User: My target is aldoketomutase from Alphaproteobacteria, and I have a 68-residue minibinder for it. What site does the binder cover?

Target sequence: MADKDAAKGVRPSVYGFGIGVSDLKRSNAFYTELLGMKRVMDFSLSHMDEIVLLYPDGGSSLVLMHWTDGSTRDYANNPVKIVVRLEDPKAVADKIRAAGYRIIREPEPAPEVGGFIVGFAKDPDGYLVELLDAKQS

Starting binder: DDELIDFLYKQFNKMQKENGFEKLTAKEIIKLLDKKEKEILKEVSKSEKKIVKKIFEFTKEYVKIKYS

Predicted complex (target, then binder):
Amino acid sequence: MADKDAAKGVRPSVYGFGIGVSDLKRSNAFYTELLGMKRVMDFSLSHMDEIVLLYPDGGSSLVLMHWTDGSTRDYANNPVKIVVRLEDPKAVADKIRAAGYRIIREPEPAPEVGGFIVGFAKDPDGYLVELLDAKQS
Amino acid sequence: DDELIDFLYKQFNKMQKENGFEKLTAKEIIKLLDKKEKEILKEVSKSEKKIVKKIFEFTKEYVKIKYS
């Protein structure tokens, strides 16, 4: 009865999220240059190329996937929301706008969620990106 | 830490090219990554070790997923 659970240090988590992108270079630039993620791995598989992105002190990784096997893919307007917590979501929104991407909502207090800062943007393939302030007020 | 993370990224790419990961099993690749991680941990500051361990943890987990 006093023995410790050998799996005590292993906890389920969302380890990563894969999204299909029409142009790896363009999407990599969006998430690294505008959103501040870091590119940590590339994979060249028989049917796709992948770029693995993450925030070094954050939790889950984001995997950009582009099929190379000649199959038909619809990368646009998929009903997926990517949620990131940022030190300065307003500055990130400014970078996104300056790069020519859509800002759906400027990061600002949202009464419907208790005044927390919430912003929305579209990535290069139309994925919804929710911009949260890591410093909750 | 941007420079460190970019360095680790370049090291992984170099290992892939030099060892031909497509011809290796996940176990063989992880063995190479374990060895490289030990080498790098000897060369970085105490504050940098956390980031190195985290990046290698992610790398090894993705290798398990992508290779047999």
């Amino acid at each position: 009865m006093a023995d410790k659970d050998a799996a005590k240090g292993v906890r389920p988590s969302v380890y990563g999220f894969g999204i299909g992108v029409s142009d790896l270079k363009r999407s990599n630039a969006f998430y690294t240059e505008l959103l501040g993620m870091k590119r940590v791995m590339d994979f060249s598989l028989s049917h796709m190329d992948e770029i693995v992105l993450l925030y070094p002190d954050g939790g889950s990784s984001l995997v950009l996937m582009h099929w190379t096997d000649g199959s038909t893919r619809d990368y646009a307007n998929n009903p997926v929301k990517i949620v990131v917590r940022l030190e300065d979501p307003k500055a990130v929104a400014d970078k996104i706008r300056a790069a020519g991407y859509r800002i759906i909502r400027e990061p600002e207090p949202a009464p419907e969620v208790g005044g927390f800062i919430v912003g929305f943007a579209k990535d290069p393939d139309g994925y919804l990106v929710e911009l949260l302030d890591a410093k909750q007020s | 830490d941007d420079e460190l993370i970019d360095f680790l990224y370049k090291q992984f790419n170099k290992m892939q090219k030099e060892n031909g990961f497509e011809k290796l099993t996940a176990k063989e690749i992880i063995k190479l990554l374990d060895k490289k991680e030990k080498e790098i941990l000897k060369e970085v500051s105490k504050s940098e070790k956390k980031i190195v361990k985290k990046i290698f943890e992610f790398t090894k987990e993705y290798v398990k997923i992508k290779y047999s």

Reply: It covers a patch of strands and the loops around them. The target offers a hydrophobic centre (V40, M41, F43, V52, L54, V63), charged residues including K38, D42 and E50, an aromatic ring at Y15, and a loop running from Y55 to G59. The binder lays its first and third helices across this surface. All structures and binding outcomes here are computed predictions, not experimental measurements.

User: What does D2W/Y67S do in the first trial?

Reply: Predicted binding is weaker, so the starting design remains the incumbent, the best so far and the base for each trial. Binder D2 in helix 1 forms a salt bridge with target K38, and binder Y67, in a loop, rests against target F43. The edits remove that charge and that ring, but the variant cannot be placed reliably, so its contacts are unknown.

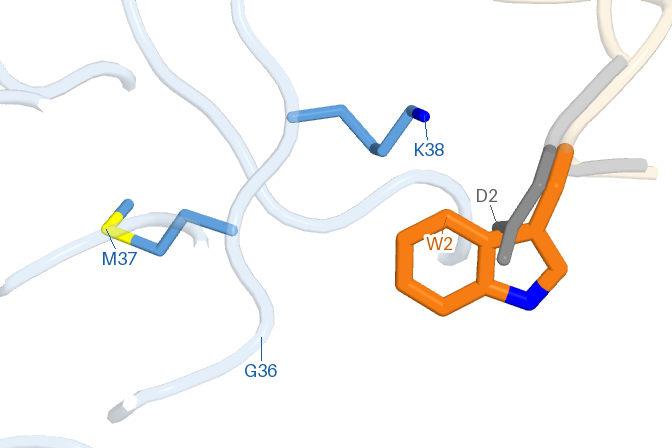
D2W near target G36, M37 and K38, with the old side chain gray, the new one orange and target residues blue. Only one of the repeated predictions is pictured each time, with dashes for its possible hydrogen bonds; the discussion ignores those that don't recur across predictions.

User: And I5D/Y9V, both in helix 1?

Reply: Predicted binding is much weaker. In the incumbent, I5 touches target K38 and P56, while Y9 lies along target R39 to D42 and hydrogen bonds to both ends of that stretch. No dependable binding position emerges for the variant. Adding a charge and shortening the tyrosine plausibly undermine this helix's hold.

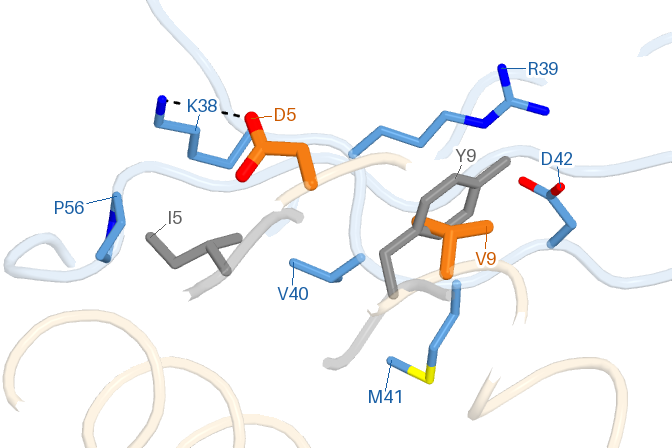
I5D/Y9V beside target K38 to D42 and P56.

User: What about Y9Q/Q16N?

Reply: This gives much weaker predicted binding, with no trustworthy model of the complex. Glutamine can hydrogen bond but lacks tyrosine's broad ring, and asparagine may be too short to keep binder Q16's bond to the backbone of target D42. Either edit could be responsible.

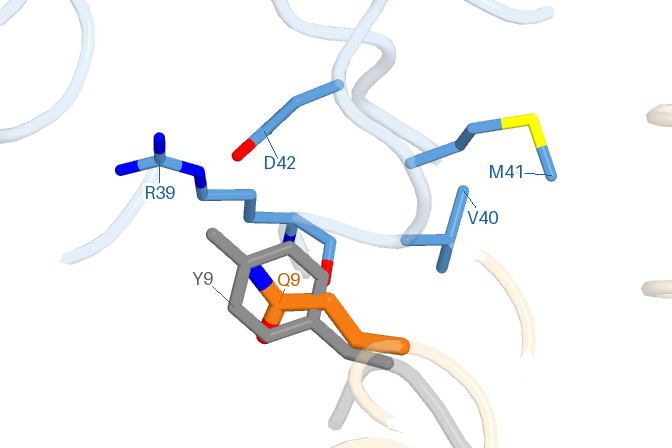
Y9Q against target R39, V40, M41 and D42.

User: How does F21W/K54R fare?

Reply: Predicted binding is much stronger, and this becomes the incumbent. In helix 3, binder K54 hydrogen bonds to the backbone of target P56 and G58. Arginine keeps those bonds and adds the backbone of Y55 and G59, probably because its broad guanidinium group can donate to several carbonyls. Binder F21, in a loop, has no steady target contact, and W21 only grazes target F43. Some contacts elsewhere drop away, including binder I55 with target L54. Arginine looks the likelier contributor, though the edits arrive together.

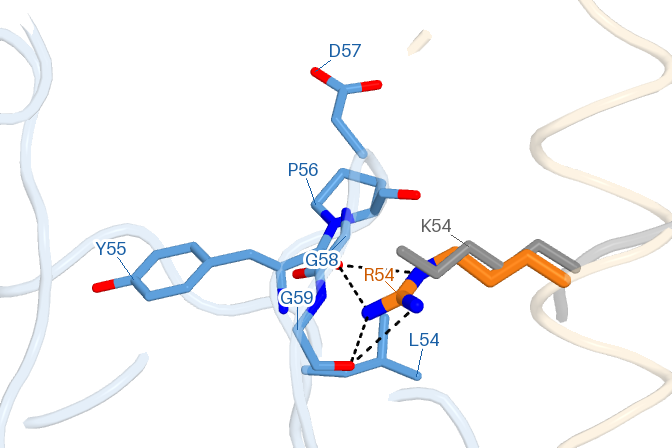
K54R at the target segment from L54 to G59.

User: What happens with R54Y?

Reply: It makes predicted binding much weaker. Tyrosine touches target L54 and bonds to the G58 backbone, but loses the bonds to Y55, P56 and G59. This lone edit suggests that a ring with a hydroxyl serves the loop less well than arginine's spread of donors.

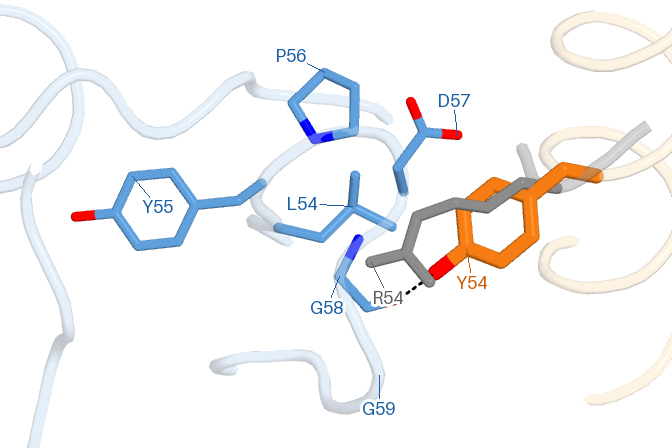
R54Y beside target residues L54 to G59.

User: And E61Q/K66R, further along helix 3?

Reply: Predicted binding is about the same, so the incumbent stays. Binder Q61 meets target Y15 as the glutamate does. Binder R66 preserves lysine's contacts with target F43 and L45 and its salt bridge with E50. Both replacements seem to do the existing job.

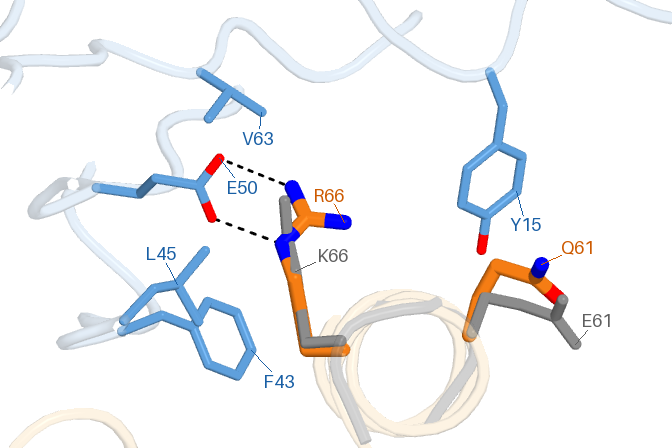
E61Q/K66R with target Y15, F43, L45, E50 and V63.

User: What comes of E57Y/F58V?

Reply: There is little change in predicted binding, and neither edit is kept. Binder E57 and F58 in helix 3 each make a backbone hydrogen bond with target Y15, and the F58 ring contacts target Y15, L54, S60 and S61. Afterwards, Y57 leans on target Y15, V58 touches only target L54, and binder R54 loses its bond to target G58. Gains and losses may cancel.

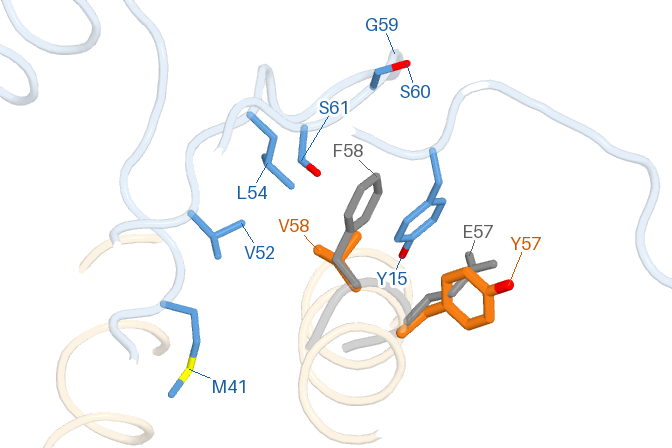
E57Y/F58V near target Y15, L54, S60 and S61.

User: How about R54L/T59V?

Reply: Predicted binding comes out weaker. Leucine still touches target P56, but its side chain cannot hydrogen bond to the loop, which is the likely cost. Binder position 59 in helix 3 sits against target M41 as either threonine or valine.

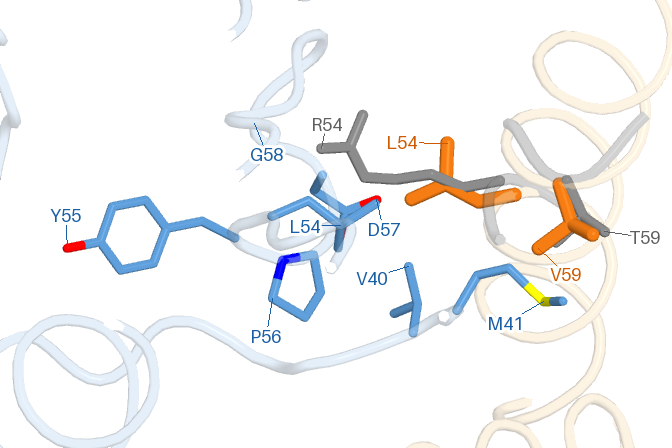
R54L/T59V with target V40, M41 and L54 to G58.

User: And Y9S/I55F?

Reply: Much weaker binding is predicted, and the binder's placement becomes uncertain. Serine is too small to cover target R39 to D42 as tyrosine does, while phenylalanine may crowd the spot where binder I55 meets target V40. The trial cannot separate these effects.

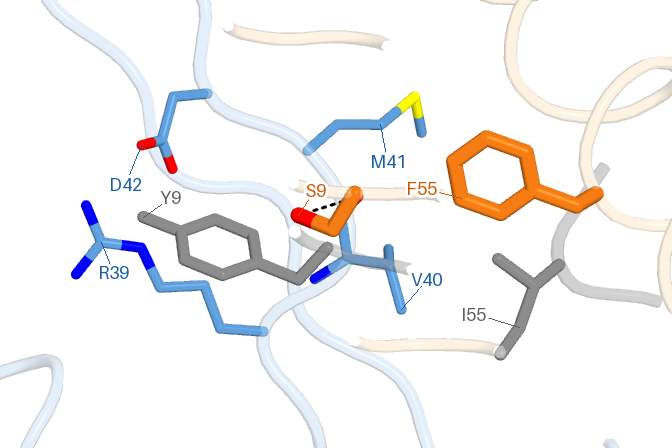
Y9S/I55F beside target R39 to D42.

User: What if R54Y and F58V are combined as R54Y/F58V?

Reply: Predicted binding is roughly level with the incumbent, which stays. Binder Y54 lies against target L54, P56 and G58 without arginine's hydrogen bonds, and V58 keeps only the contact with target L54. Since R54Y alone is so costly, valine appears to compensate, perhaps by leaving room for the tyrosine.

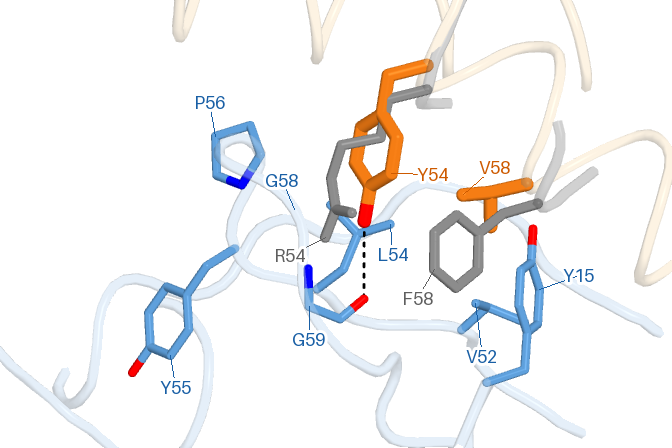
R54Y/F58V near target Y15, L54, P56 and G58.

User: What does E57M do?

Reply: It leaves predicted binding essentially unchanged and is not kept. Methionine retains the backbone hydrogen bond with target Y15 and adds side-chain contact there, to no evident benefit.

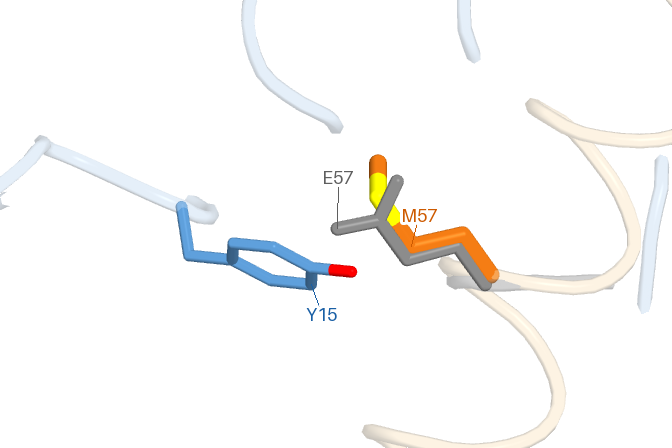
E57M next to target Y15.

User: And N13R/T59V?

Reply: Predicted binding is stronger, and both edits join the incumbent. In helix 1, binder N13 hardly reaches target D42, whereas arginine lies against it and forms a salt bridge. Binder V59 keeps the contact with target M41, trading a hydroxyl for a methyl that should suit methionine. Either or both may help.

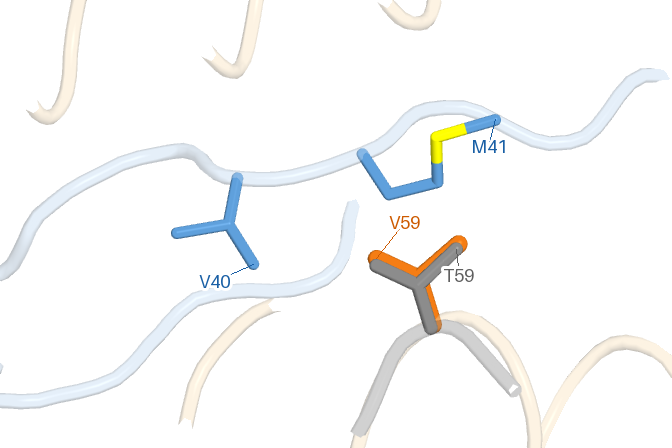
T59V beside target V40 and M41.

User: How does W21F/R54H compare?

Reply: Predicted binding is far weaker. Binder W21 touches target M41 in this incumbent, and so does F21. Histidine bonds to the backbone of target P56 and G58 but misses Y55 and G59, which points to its shorter reach as the likelier cause.

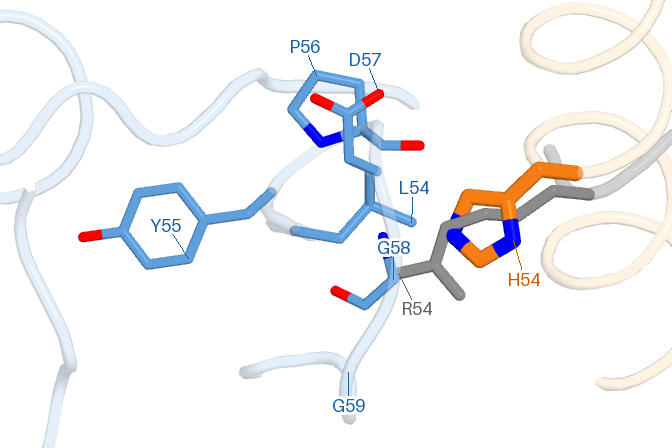
R54H at target L54 to G59.

User: What about Q16K/F58Y?

Reply: The pair yields weaker predicted binding. Binder K16 keeps glutamine's contacts with target M41 and the D42 backbone, while Y58 gains a bond to the target G59 backbone and leaves S60. Elsewhere, binder R13 loses its salt bridge with target D42, and R54 no longer nestles against target P56. Those indirect losses may outweigh the new bond.

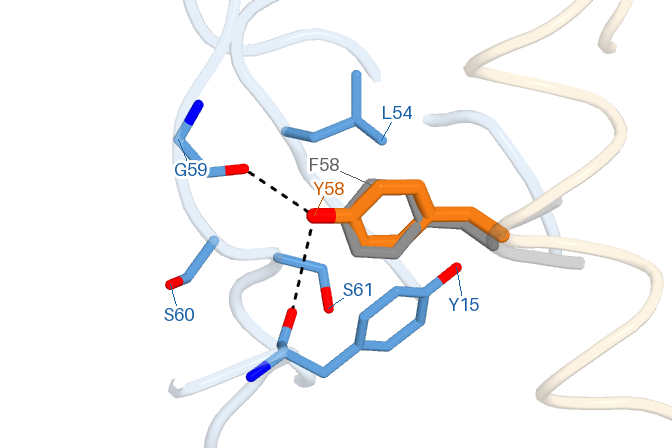
F58Y among target Y15, L54, G59, S60 and S61.

User: And R13Q/R54K?

Reply: Predicted binding is weaker than the incumbent's. Neutral glutamine gives up the salt bridge and only brushes target D42. Lysine retains the charge at binder position 54 but loses the bonds to target Y55 and G59. Both losses plausibly matter.

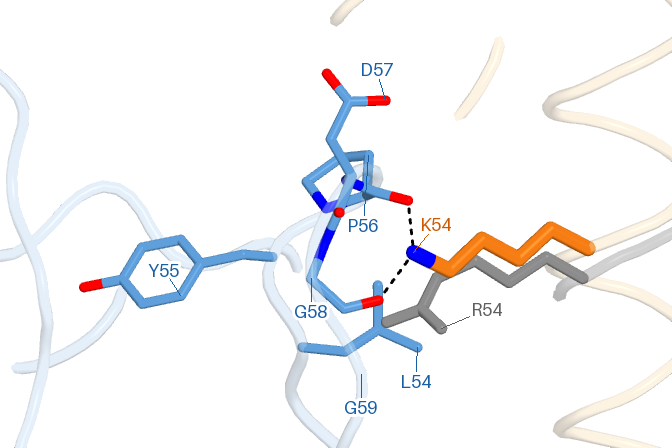
R54K alongside target L54 to G59.

User: What is the effect of I5V?

Reply: Predicted binding holds about steady, and isoleucine stays. Valine reaches the same target residues, K38 and P56, so a slightly smaller hydrophobic side chain seems sufficient.

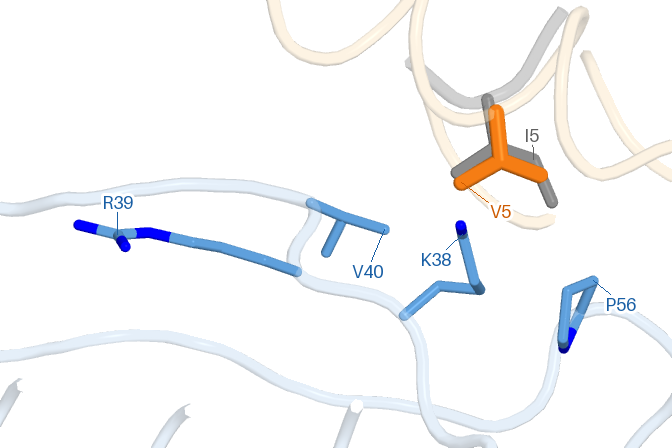
I5V near target K38, R39, V40 and P56.

User: How does Y9L/R13L do?

Reply: Predicted binding is about the same, leaving the incumbent in place. Binder L9 touches target R39 and M41, and L13 touches target D42, but tyrosine's hydrogen bonds and arginine's salt bridge are gone. The contacts do not explain why this costs so little, although leucine's hydrophobic surface and preference for helices may compensate.

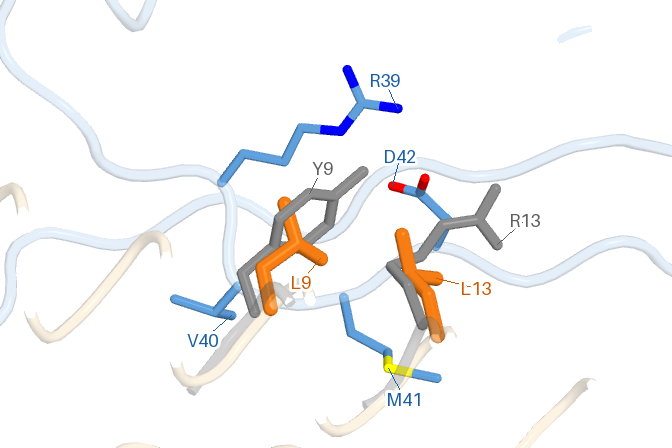
Y9L/R13L along target R39 to D42.

User: And F58V alone?

Reply: Stronger binding is predicted, so the edit is carried forward. Valine keeps the contact with target L54 and gives up Y15, S60 and S61, and binder E57 also loses its backbone bond with target Y15. Lost contacts do not account for a gain; one possibility is that the phenylalanine ring crowds this spot.

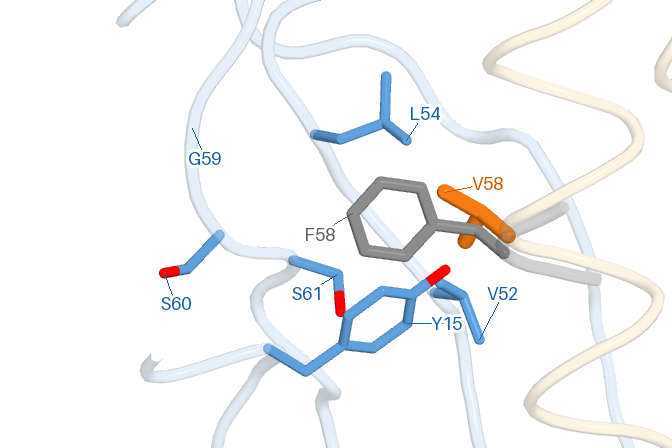
F58V with target Y15, V52, L54 and G59 to S61.

User: Which design is best overall?

Reply: The one carrying N13R/F21W/K54R/F58V/T59V. Its predicted binding is much stronger than the starting design's, and its interface is modelled with confidence.

Final binder: DDELIDFLYKQFRKMQKENGWEKLTAKEIIKLLDKKEKEILKEVSKSEKKIVKRIFEVVKEYVKIKYS

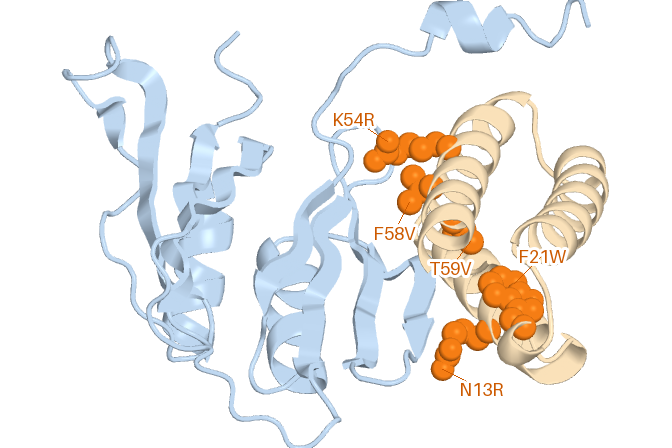
The whole final complex, with the target pale blue, the binder pale orange and side chains that differ from the start as orange spheres.

User: So what does this target want from a binder?

Reply: The predictions most clearly favor arginine at binder position 54, donating hydrogen bonds to the backbone of the target's Y55 to G59 loop. Every variant replacing it has weaker predicted binding, except tyrosine paired with F58V. At binder position 58, they favor a small valine against target L54 over phenylalanine, despite the ring's wider contacts.

In helix 1, they favor a sizeable hydrophobic residue at position 9 over target R39 to D42: tyrosine, or leucine when paired with L13. Position 5 accepts isoleucine or valine. Binder R13 facing target D42 and V59 on target M41 are favored as a pair, while W21's own contribution is unresolved. Binder Y62, never edited, covers much of the hydrophobic centre, and either lysine or arginine at 66 pairs with target E50.

The predictions argue against giving up the loop hydrogen bonds and against removing binder D2 and Y67 together. They also disfavor valine, serine or glutamine at position 9, though each appears only alongside another edit.